# Mutating a minibinder against a Panacea domain-containing protein

The binder covers a patch of a Panacea domain-containing protein from Clostridia where strands, loops and helices present hydrophobic side chains among charged residues and accessible backbone. It is a 75-residue minibinder that meets this surface mainly through its first two helices. All structures and binding outcomes here are computed, and none has been checked by experiment.

Target sequence: MYKVLDVARYIINYSNKHKQMITNLKLQKILYFVQADFLVNRGEPCFKESIEAWDFGPVVPDVYHEYKKYGSRALPYIKEYIDFRENIWDSKVRSYDENTISIKDREMINEMIDSCSKYSAGALVEITHNQSPWIESYKSGWNNVIENDKIREFFKR

Starting binder: FMTLAEFIAEFRKKLEELKEKGNPSFADVENLKRIIRIMQVYMEQYGSDPAELSEARRLLEEFKELYRKIRRKLQ

Folding the sequences together gives this model.
Amino acid sequence: MYKVLDVARYIINYSNKHKQMITNLKLQKILYFVQADFLVNRGEPCFKESIEAWDFGPVVPDVYHEYKKYGSRALPYIKEYIDFRENIWDSKVRSYDENTISIKDREMINEMIDSCSKYSAGALVEITHNQSPWIESYKSGWNNVIENDKIREFFKR
Amino acid sequence: FMTLAEFIAEFRKKLEELKEKGNPSFADVENLKRIIRIMQVYMEQYGSDPAELSEARRLLEEFKELYRKIRRKLQ
């Protein structure tokens, strides 16, 4: 399992390298579909952080807040980031390294990014709004967790 | 995670702690370089309020001055 921010940076940088527009909203949908793909085809989640049912579909809150300063604008290629530790004094600046994601896992994630690139962020939101994991978890005014078991069951076959 | 205001407060406490430490070492030099780098990237990626950024820049300069002082002392 990866830290979700490592997966997010990989998705952003792959998208930028392949001239596929990536926004915070689209990033959230891609993370959701990547997690679903891992749950079904690897029997385990890609990342351990929870996915929540928000008004505009599934969201990983830590990733949303990391990139919210961009609003609806395209996310830039990420050259550096802070590897935050519980004690901030143990934190350090790291250069982006795609090898944080294994080659086997990259192939799986790349296919999902390319598949999602064919859709607008709004189209992906619409798709998730019509699927049971979001429908069964969503409640207006709440940020309910979308359980991994609900995700696996829906995408299984 | 941490607001810029919280960041400034934490790093100001750390600066005072480091100023009061006796017998500086090469490890202190390396630690200050790392802290300075964290501050620079944090301000760049998470700073938005001009007043908070101005205060953070002043704090950053204080860390850089301490770094230079210790480096000269160890030469």
């Amino acid at each position: 399992m990866y830290k979700v921010l490592d997966v997010a940076r990989y998705i952003i940088n792959y998208s930028n390298k392949h001239k596929q527009m990536i926004t915070n909203l689209k990033l959230q949908k891609i993370l959701y579909f990547v997690q679903a793909d891992f749950l079904v085809n690897r029997g385990e989640p890609c990342f351990k952080e929870s996915i929540e049912a928000w008004d505009f579909g599934p969201v990983v809150p830590d990733v949303y807040h990391e990139y919210k300063k961009y609003g609806s604008r395209a996310l830039p290629y990420i050259k550096e980031y802070i590897d935050f530790r519980e004690n901030i004094w143990d934190s350090k600046v790291r250069s982006y390294d795609e090898n944080t994601i294994s080659i086997k896992d990259r192939e799986m994630i790349n296919e999902m990014i390319d598949s999602c690139s064919k859709y607008s962020a709004g189209a992906l939101v619409e798709i998730t709004h019509n699927q049971s994991p979001w429908i069964e978890s969503y409640k207006s005014g709440w940020n309910n967790v979308i359980e991994n078991d609900k995700i696996r069951e829906f995408f299984k076959r | 995670f941490m607001t810029l205001a919280e960041f400034i407060a934490e790093f100001r406490k750390k600066l005072e702690e480091l100023k009061e430490k006796g017998n500086p070492s090469f490890a202190d030099v390396e630690n200050l370089k790392r802290i300075i780098r964290i501050m620079q990237v944090y301000m760049e990626q998470y700073g938005s309020d001009p007043a908070e950024l101005s205060e953070a820049r002043r704090l950053l300069e204080e860390f850089k001055e301490l770094y230079r002082k210790i480096r000269r002392k160890l030469q």

The hydrophobic part of the patch comprises target I82, F84, I88, W89 and V93, while target E66, K69 and E80 add charge. Each step mutates the parent sequence, meaning the best binder up to that point.

## Y42E

Binder Y42, on helix 2, rests against target I82 and F84. The binder bearing Y42E is predicted to engage the target far less tightly than the parent sequence does. No reliable pose emerges, probably because a carboxylate suits this hydrophobic surface poorly, and the mutation is dropped.

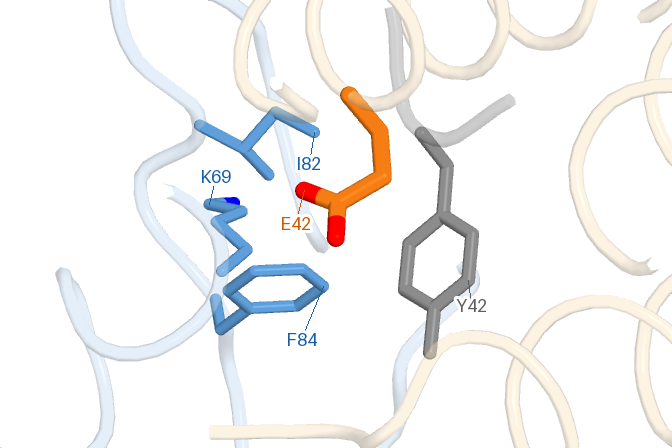
Y42E near target K69, I82 and F84, with the old side chain gray, the new one orange and target residues blue. Here and below, any dashes link polar atoms that lie close in one sampled model; some don't hold up in repeat predictions, and the text doesn't count them.

## I38F

Binder I38, on helix 2, lies against target S91 and K92. Were the binder to take on I38F, the expected result would be improved binding. F38 contacts target I82, I88 and S91, and binder Y46 gains contact with target I82. The ring plausibly reaches more hydrophobic surface, and I38F is carried forward.

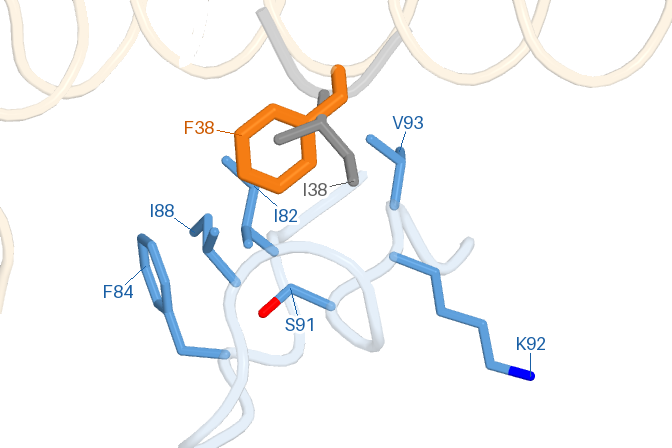
I38F among target I82, F84, I88, S91, K92 and V93.

## R34K/I35V

On helix 2, binder R34 hydrogen-bonds to the backbone of target S91, and binder I35 touches target W89. Judged against the parent sequence, R34K/I35V confers diminished predicted binding. K34 holds no lasting contact and V35 only grazes target W89, suggesting that the shorter side chains lack reach. Neither is kept.

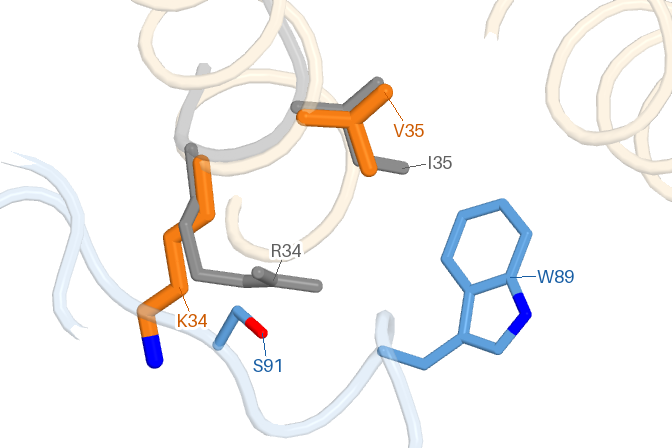
R34K/I35V beside target W89 and S91.

## F1S/R37K

Binder F1, at the N terminus, has no stable target contact in the parent sequence, while R37 on helix 2 forms a salt bridge with target E80. With F1S/R37K on the binder, predicted binding goes up. S1 stays unengaged, and K37 keeps the salt bridge while adding contact with target V93. That packing may help, although neither mutation is tested alone. Both are carried forward.

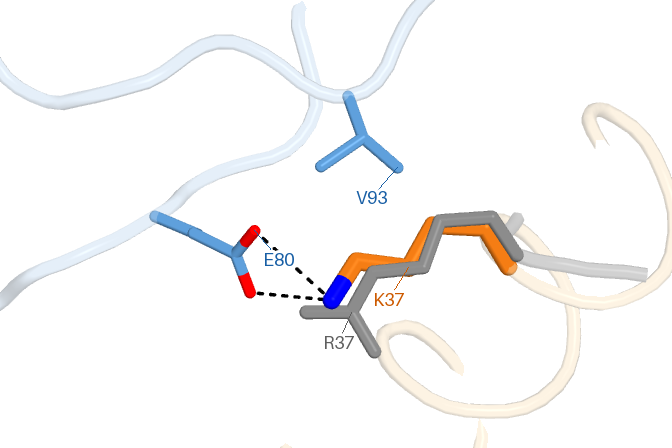
R37K beside target E80 and V93.

## K14T/F38W

Binder K14, on helix 1, lies against target W89, and binder F38 contacts target I82, I88, S91 and V93. For the K14T/F38W variant, the computed strength of binding shrinks sharply. T14 still touches target W89, and W38 loses target S91, but binder F7, V41 and Y46 gain contacts. These changes do not explain so large a loss. The pair is dropped.

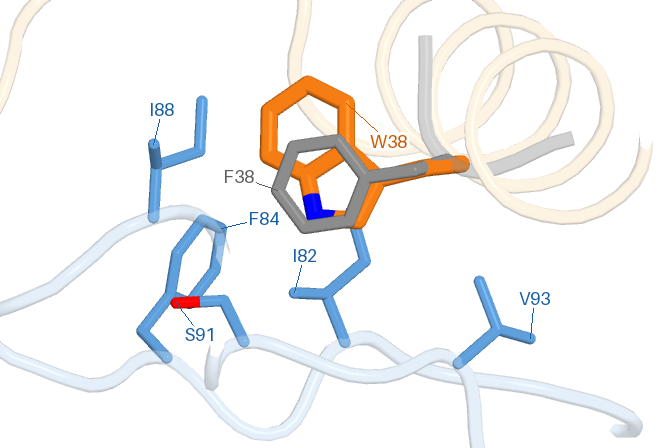
F38W among target I82, F84, I88, S91 and V93.

## Q45D/Y46R

At the end of helix 2, binder Q45 hydrogen-bonds to the backbone of target E80, while binder Y46 hydrogen-bonds to target E66 and rests on target E66 and F84. The binder bearing Q45D/Y46R is modelled to engage far less tightly than the parent sequence does. D45 forms a salt bridge with target K69 and R46 with target E66, but D45 also sits near the like charge of E66 and loses the bond to target E80. Those costs may outweigh the new ion pairs, and neither mutation is kept.

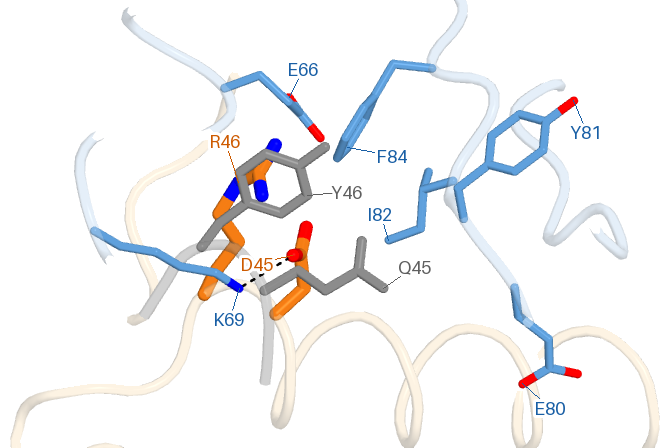
Q45D/Y46R near target E66, K69, E80 and F84.

## F38Q/V41Y

Binder F38 touches target I82, I88, S91 and V93, and V41, one turn along helix 2, meets target I82 and V93. Were the binder to take on F38Q/V41Y, the predicted result would be a large loss of binding. The variant cannot be placed with confidence and is discarded. A polar amide and a bulky ring may both disturb the hydrophobic packing.

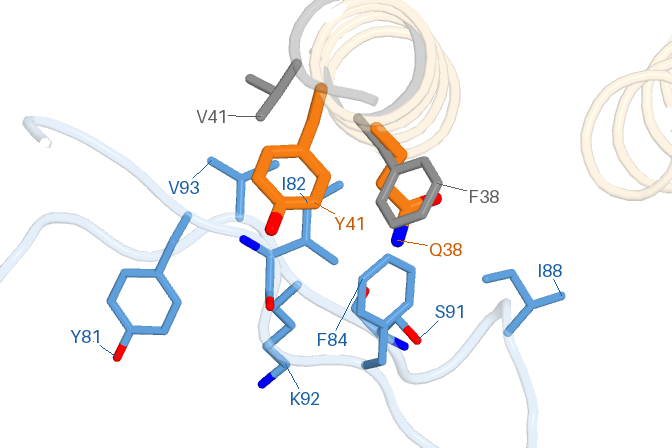
F38Q/V41Y laid onto the earlier design's pose, near target I82, I88, S91 and V93.

## Y42F

Binder Y42 still covers target I82 and F84. Judged against the parent sequence, Y42F confers essentially no change in predicted binding. F42 keeps the same partners, implying that the ring matters more than the hydroxyl. The parent sequence retains Y42.

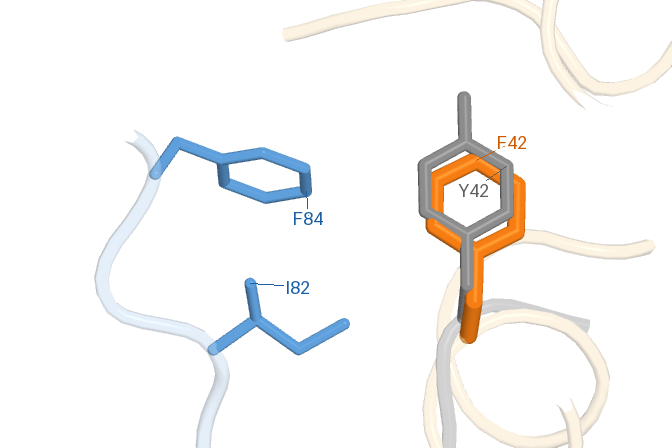
Y42F against target I82 and F84.

## V41W/Q45M

Binder V41 sits against target I82 and V93, and binder Q45 bonds to the backbone of target E80. V41W/Q45M on the binder sends predicted binding far down. No dependable pose results, perhaps because tryptophan crowds a valine-sized space while methionine cannot replace the amide's hydrogen bond. The pair is dropped.

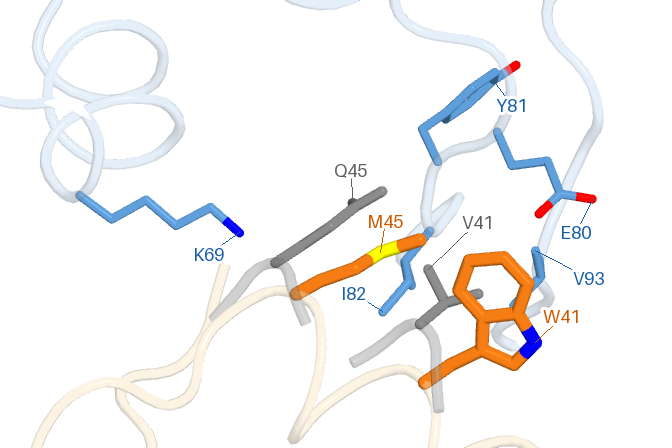
V41W/Q45M near target K69, E80, I82 and V93.

## S1Q

Binder S1 has no persistent partner on the target. For the S1Q variant, the modelled strength of binding persists at about the same level. Q1 only brushes target E66, consistent with a terminus that adds little direct contact, and S1 stays.

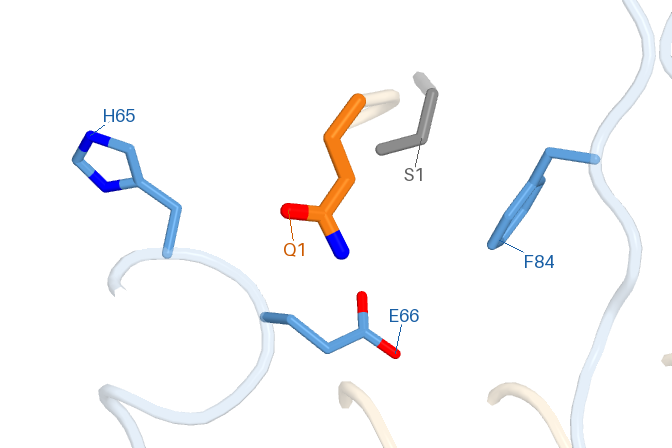
S1Q near target H65, E66 and F84.

## K14V/V41H

Binder K14 contacts target W89, and binder V41 contacts target I82 and V93. The binder bearing K14V/V41H is expected to engage far less tightly than the parent sequence does. It finds no convincing pose and is set aside. Histidine may be too large and polar for position 41, though the loss of K14 could also contribute.

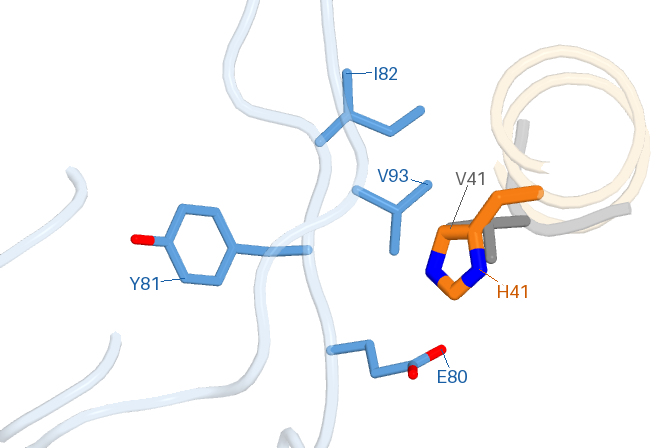
V41H near target E80, Y81, I82 and V93.

## E10M/F38W

Binder E10, on helix 1, grazes target W89, while binder F38 meets target I82, I88, S91 and V93. Were the binder to take on E10M/F38W, the computed result would be a large loss of binding. M10 reaches target I88 and W89, W38 exchanges target V93 for F84 and W89, and binder R34 gains backbone hydrogen bonds, so the contacts offer no clear cause. Both W38 variants fare badly, hinting that the indole is too bulky, but each carries another mutation. The parent sequence stands.

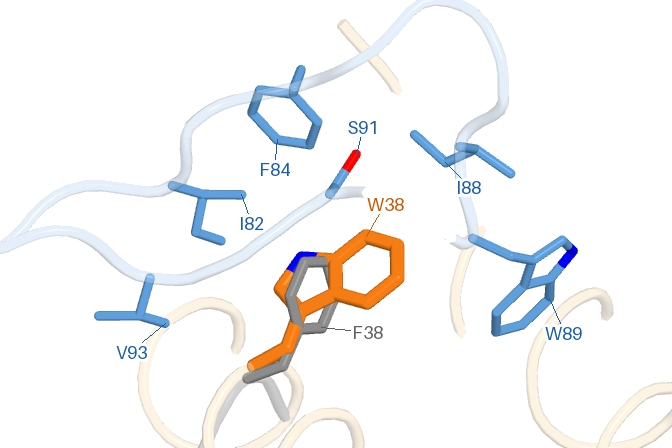
F38W among target I82, F84, I88, W89, S91 and V93.

## K14F

Binder K14 lies against the indole of target W89. Judged against the parent sequence, K14F confers diminished modelled binding. F14 keeps that contact, binder F7 gains target I88, and binder F38 loses target V93. A rigid ring may shift the packing in a way that the long, flexible lysine does not. K14 is retained.

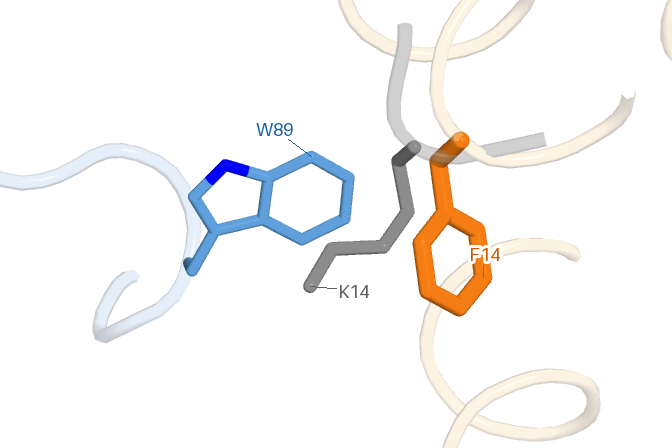
K14F beside target W89.

## I35W/F38I

Binder I35 touches target W89, and binder F38 lies among target I82, I88, S91 and V93. With I35W/F38I on the binder, predicted binding goes up. W35 both rests on target W89 and hydrogen-bonds to its backbone, while I38 returns to target S91 and K92. Binder R34 gains bonds to the backbone of target W89 and S91, and binder F7 gains target I88.

Because isoleucine at 38 trails phenylalanine in the earlier comparison, W35, with its broad ring and hydrogen-bond donor, is a plausible source of the gain. It is not tested alone, however, and may depend on the smaller neighbour. Both mutations are carried forward.

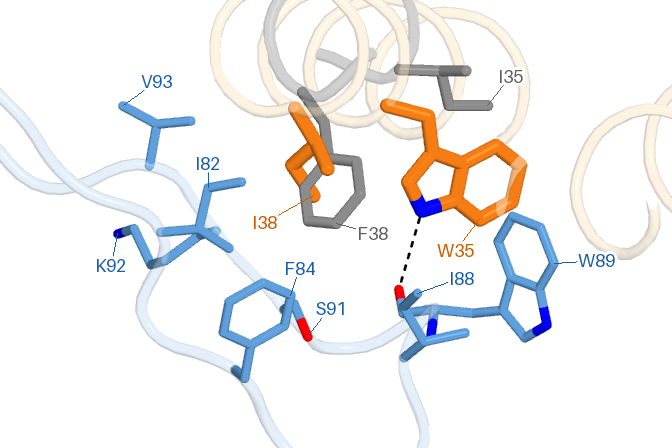
I35W/F38I near target I82, I88, W89, S91 and K92.

## E10Y/E44L

Binder E10 makes only glancing contact with target W89, and E44 on helix 2 bonds through its backbone to target K69. For the E10Y/E44L variant, the predicted strength of binding shrinks. Y10 settles against target W89 and L44 keeps the backbone bond, leaving the loss unexplained by contacts. Neither is kept.

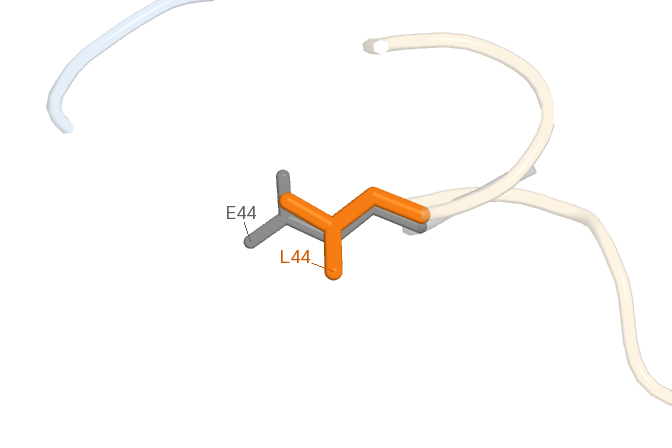
E44L, with no target residue close enough to be drawn.

## F11L/K14A

Binder F11 and K14, on helix 1, both lean on target W89. The binder bearing F11L/K14A is predicted to engage far less tightly than the parent sequence does. Both new residues still touch target W89, but binder W35 loses its hydrogen bond there, and binder G47 loses its backbone bond to target K69. Smaller side chains may let the binder shift on the surface. The pair is dropped.

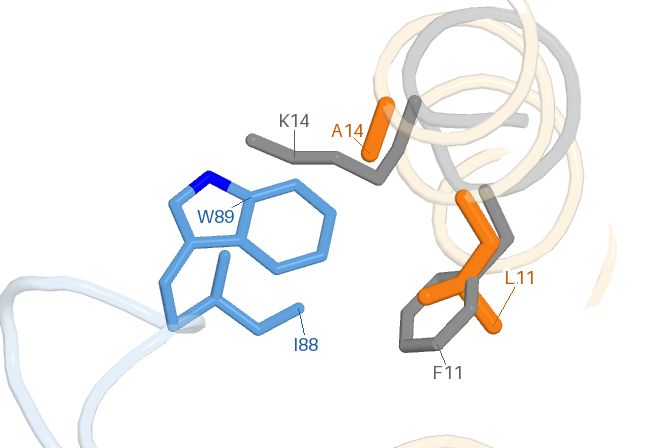
F11L/K14A beside target I88 and W89.

## R34K/I38A

Binder R34 bonds to the backbone of target W89 and S91 and touches target K92, while binder I38 lies on target S91 and K92. Were the binder to take on R34K/I38A, the expected result would be a large loss of binding. No trustworthy pose remains, and the variant is discarded. Lysine probably cannot reproduce the guanidinium's hydrogen bonds, and alanine may leave a gap.

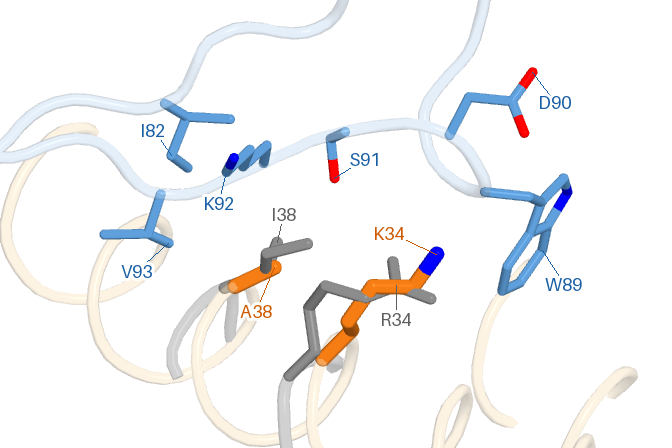
R34K/I38A near target W89, D90, S91 and K92.

## F1S/I35W/R37K and what the target favors

The best design overall carries F1S/I35W/R37K, with position 38 back at its original isoleucine. It is predicted to bind far better than the starting binder, and its interface is modelled with confidence.

Final binder: SMTLAEFIAEFRKKLEELKEKGNPSFADVENLKRWIKIMQVYMEQYGSDPAELSEARRLLEEFKELYRKIRRKLQ

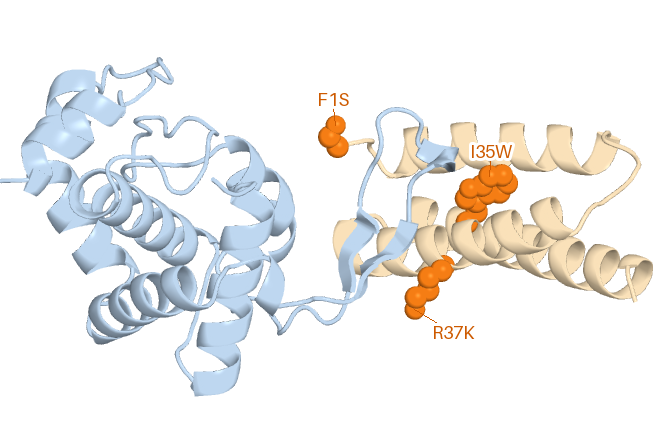
The final complex, with the target pale blue, the binder pale orange and side chains that differ from the start as orange spheres.

The predictions favor a binder that surrounds target W89 with F11, K14 and W35, and hydrogen-bonds to the nearby target backbone through R34 and W35. Binder M2 and F7 cover target I88. Along helix 2, they favor isoleucine or phenylalanine at 38 (only isoleucine is tested with W35), compact valine at 41, and tyrosine or phenylalanine at 42 over target I82 and F84. At the polar edge, binder K37 pairs with target E80, Q45 bonds to that residue's backbone, and Y46 bonds to target E66.

The predictions disfavor glutamate at binder position 42 and phenylalanine at 14. Less certainly, since the evidence comes from paired mutations, they disfavor lysine at 34, tryptophan, glutamine or alanine at 38, rings at 41, smaller residues at 11 and 14, and replacement of E10 or Q45. Added contacts alone are a poor guide, because several variants gain them and still lose predicted binding.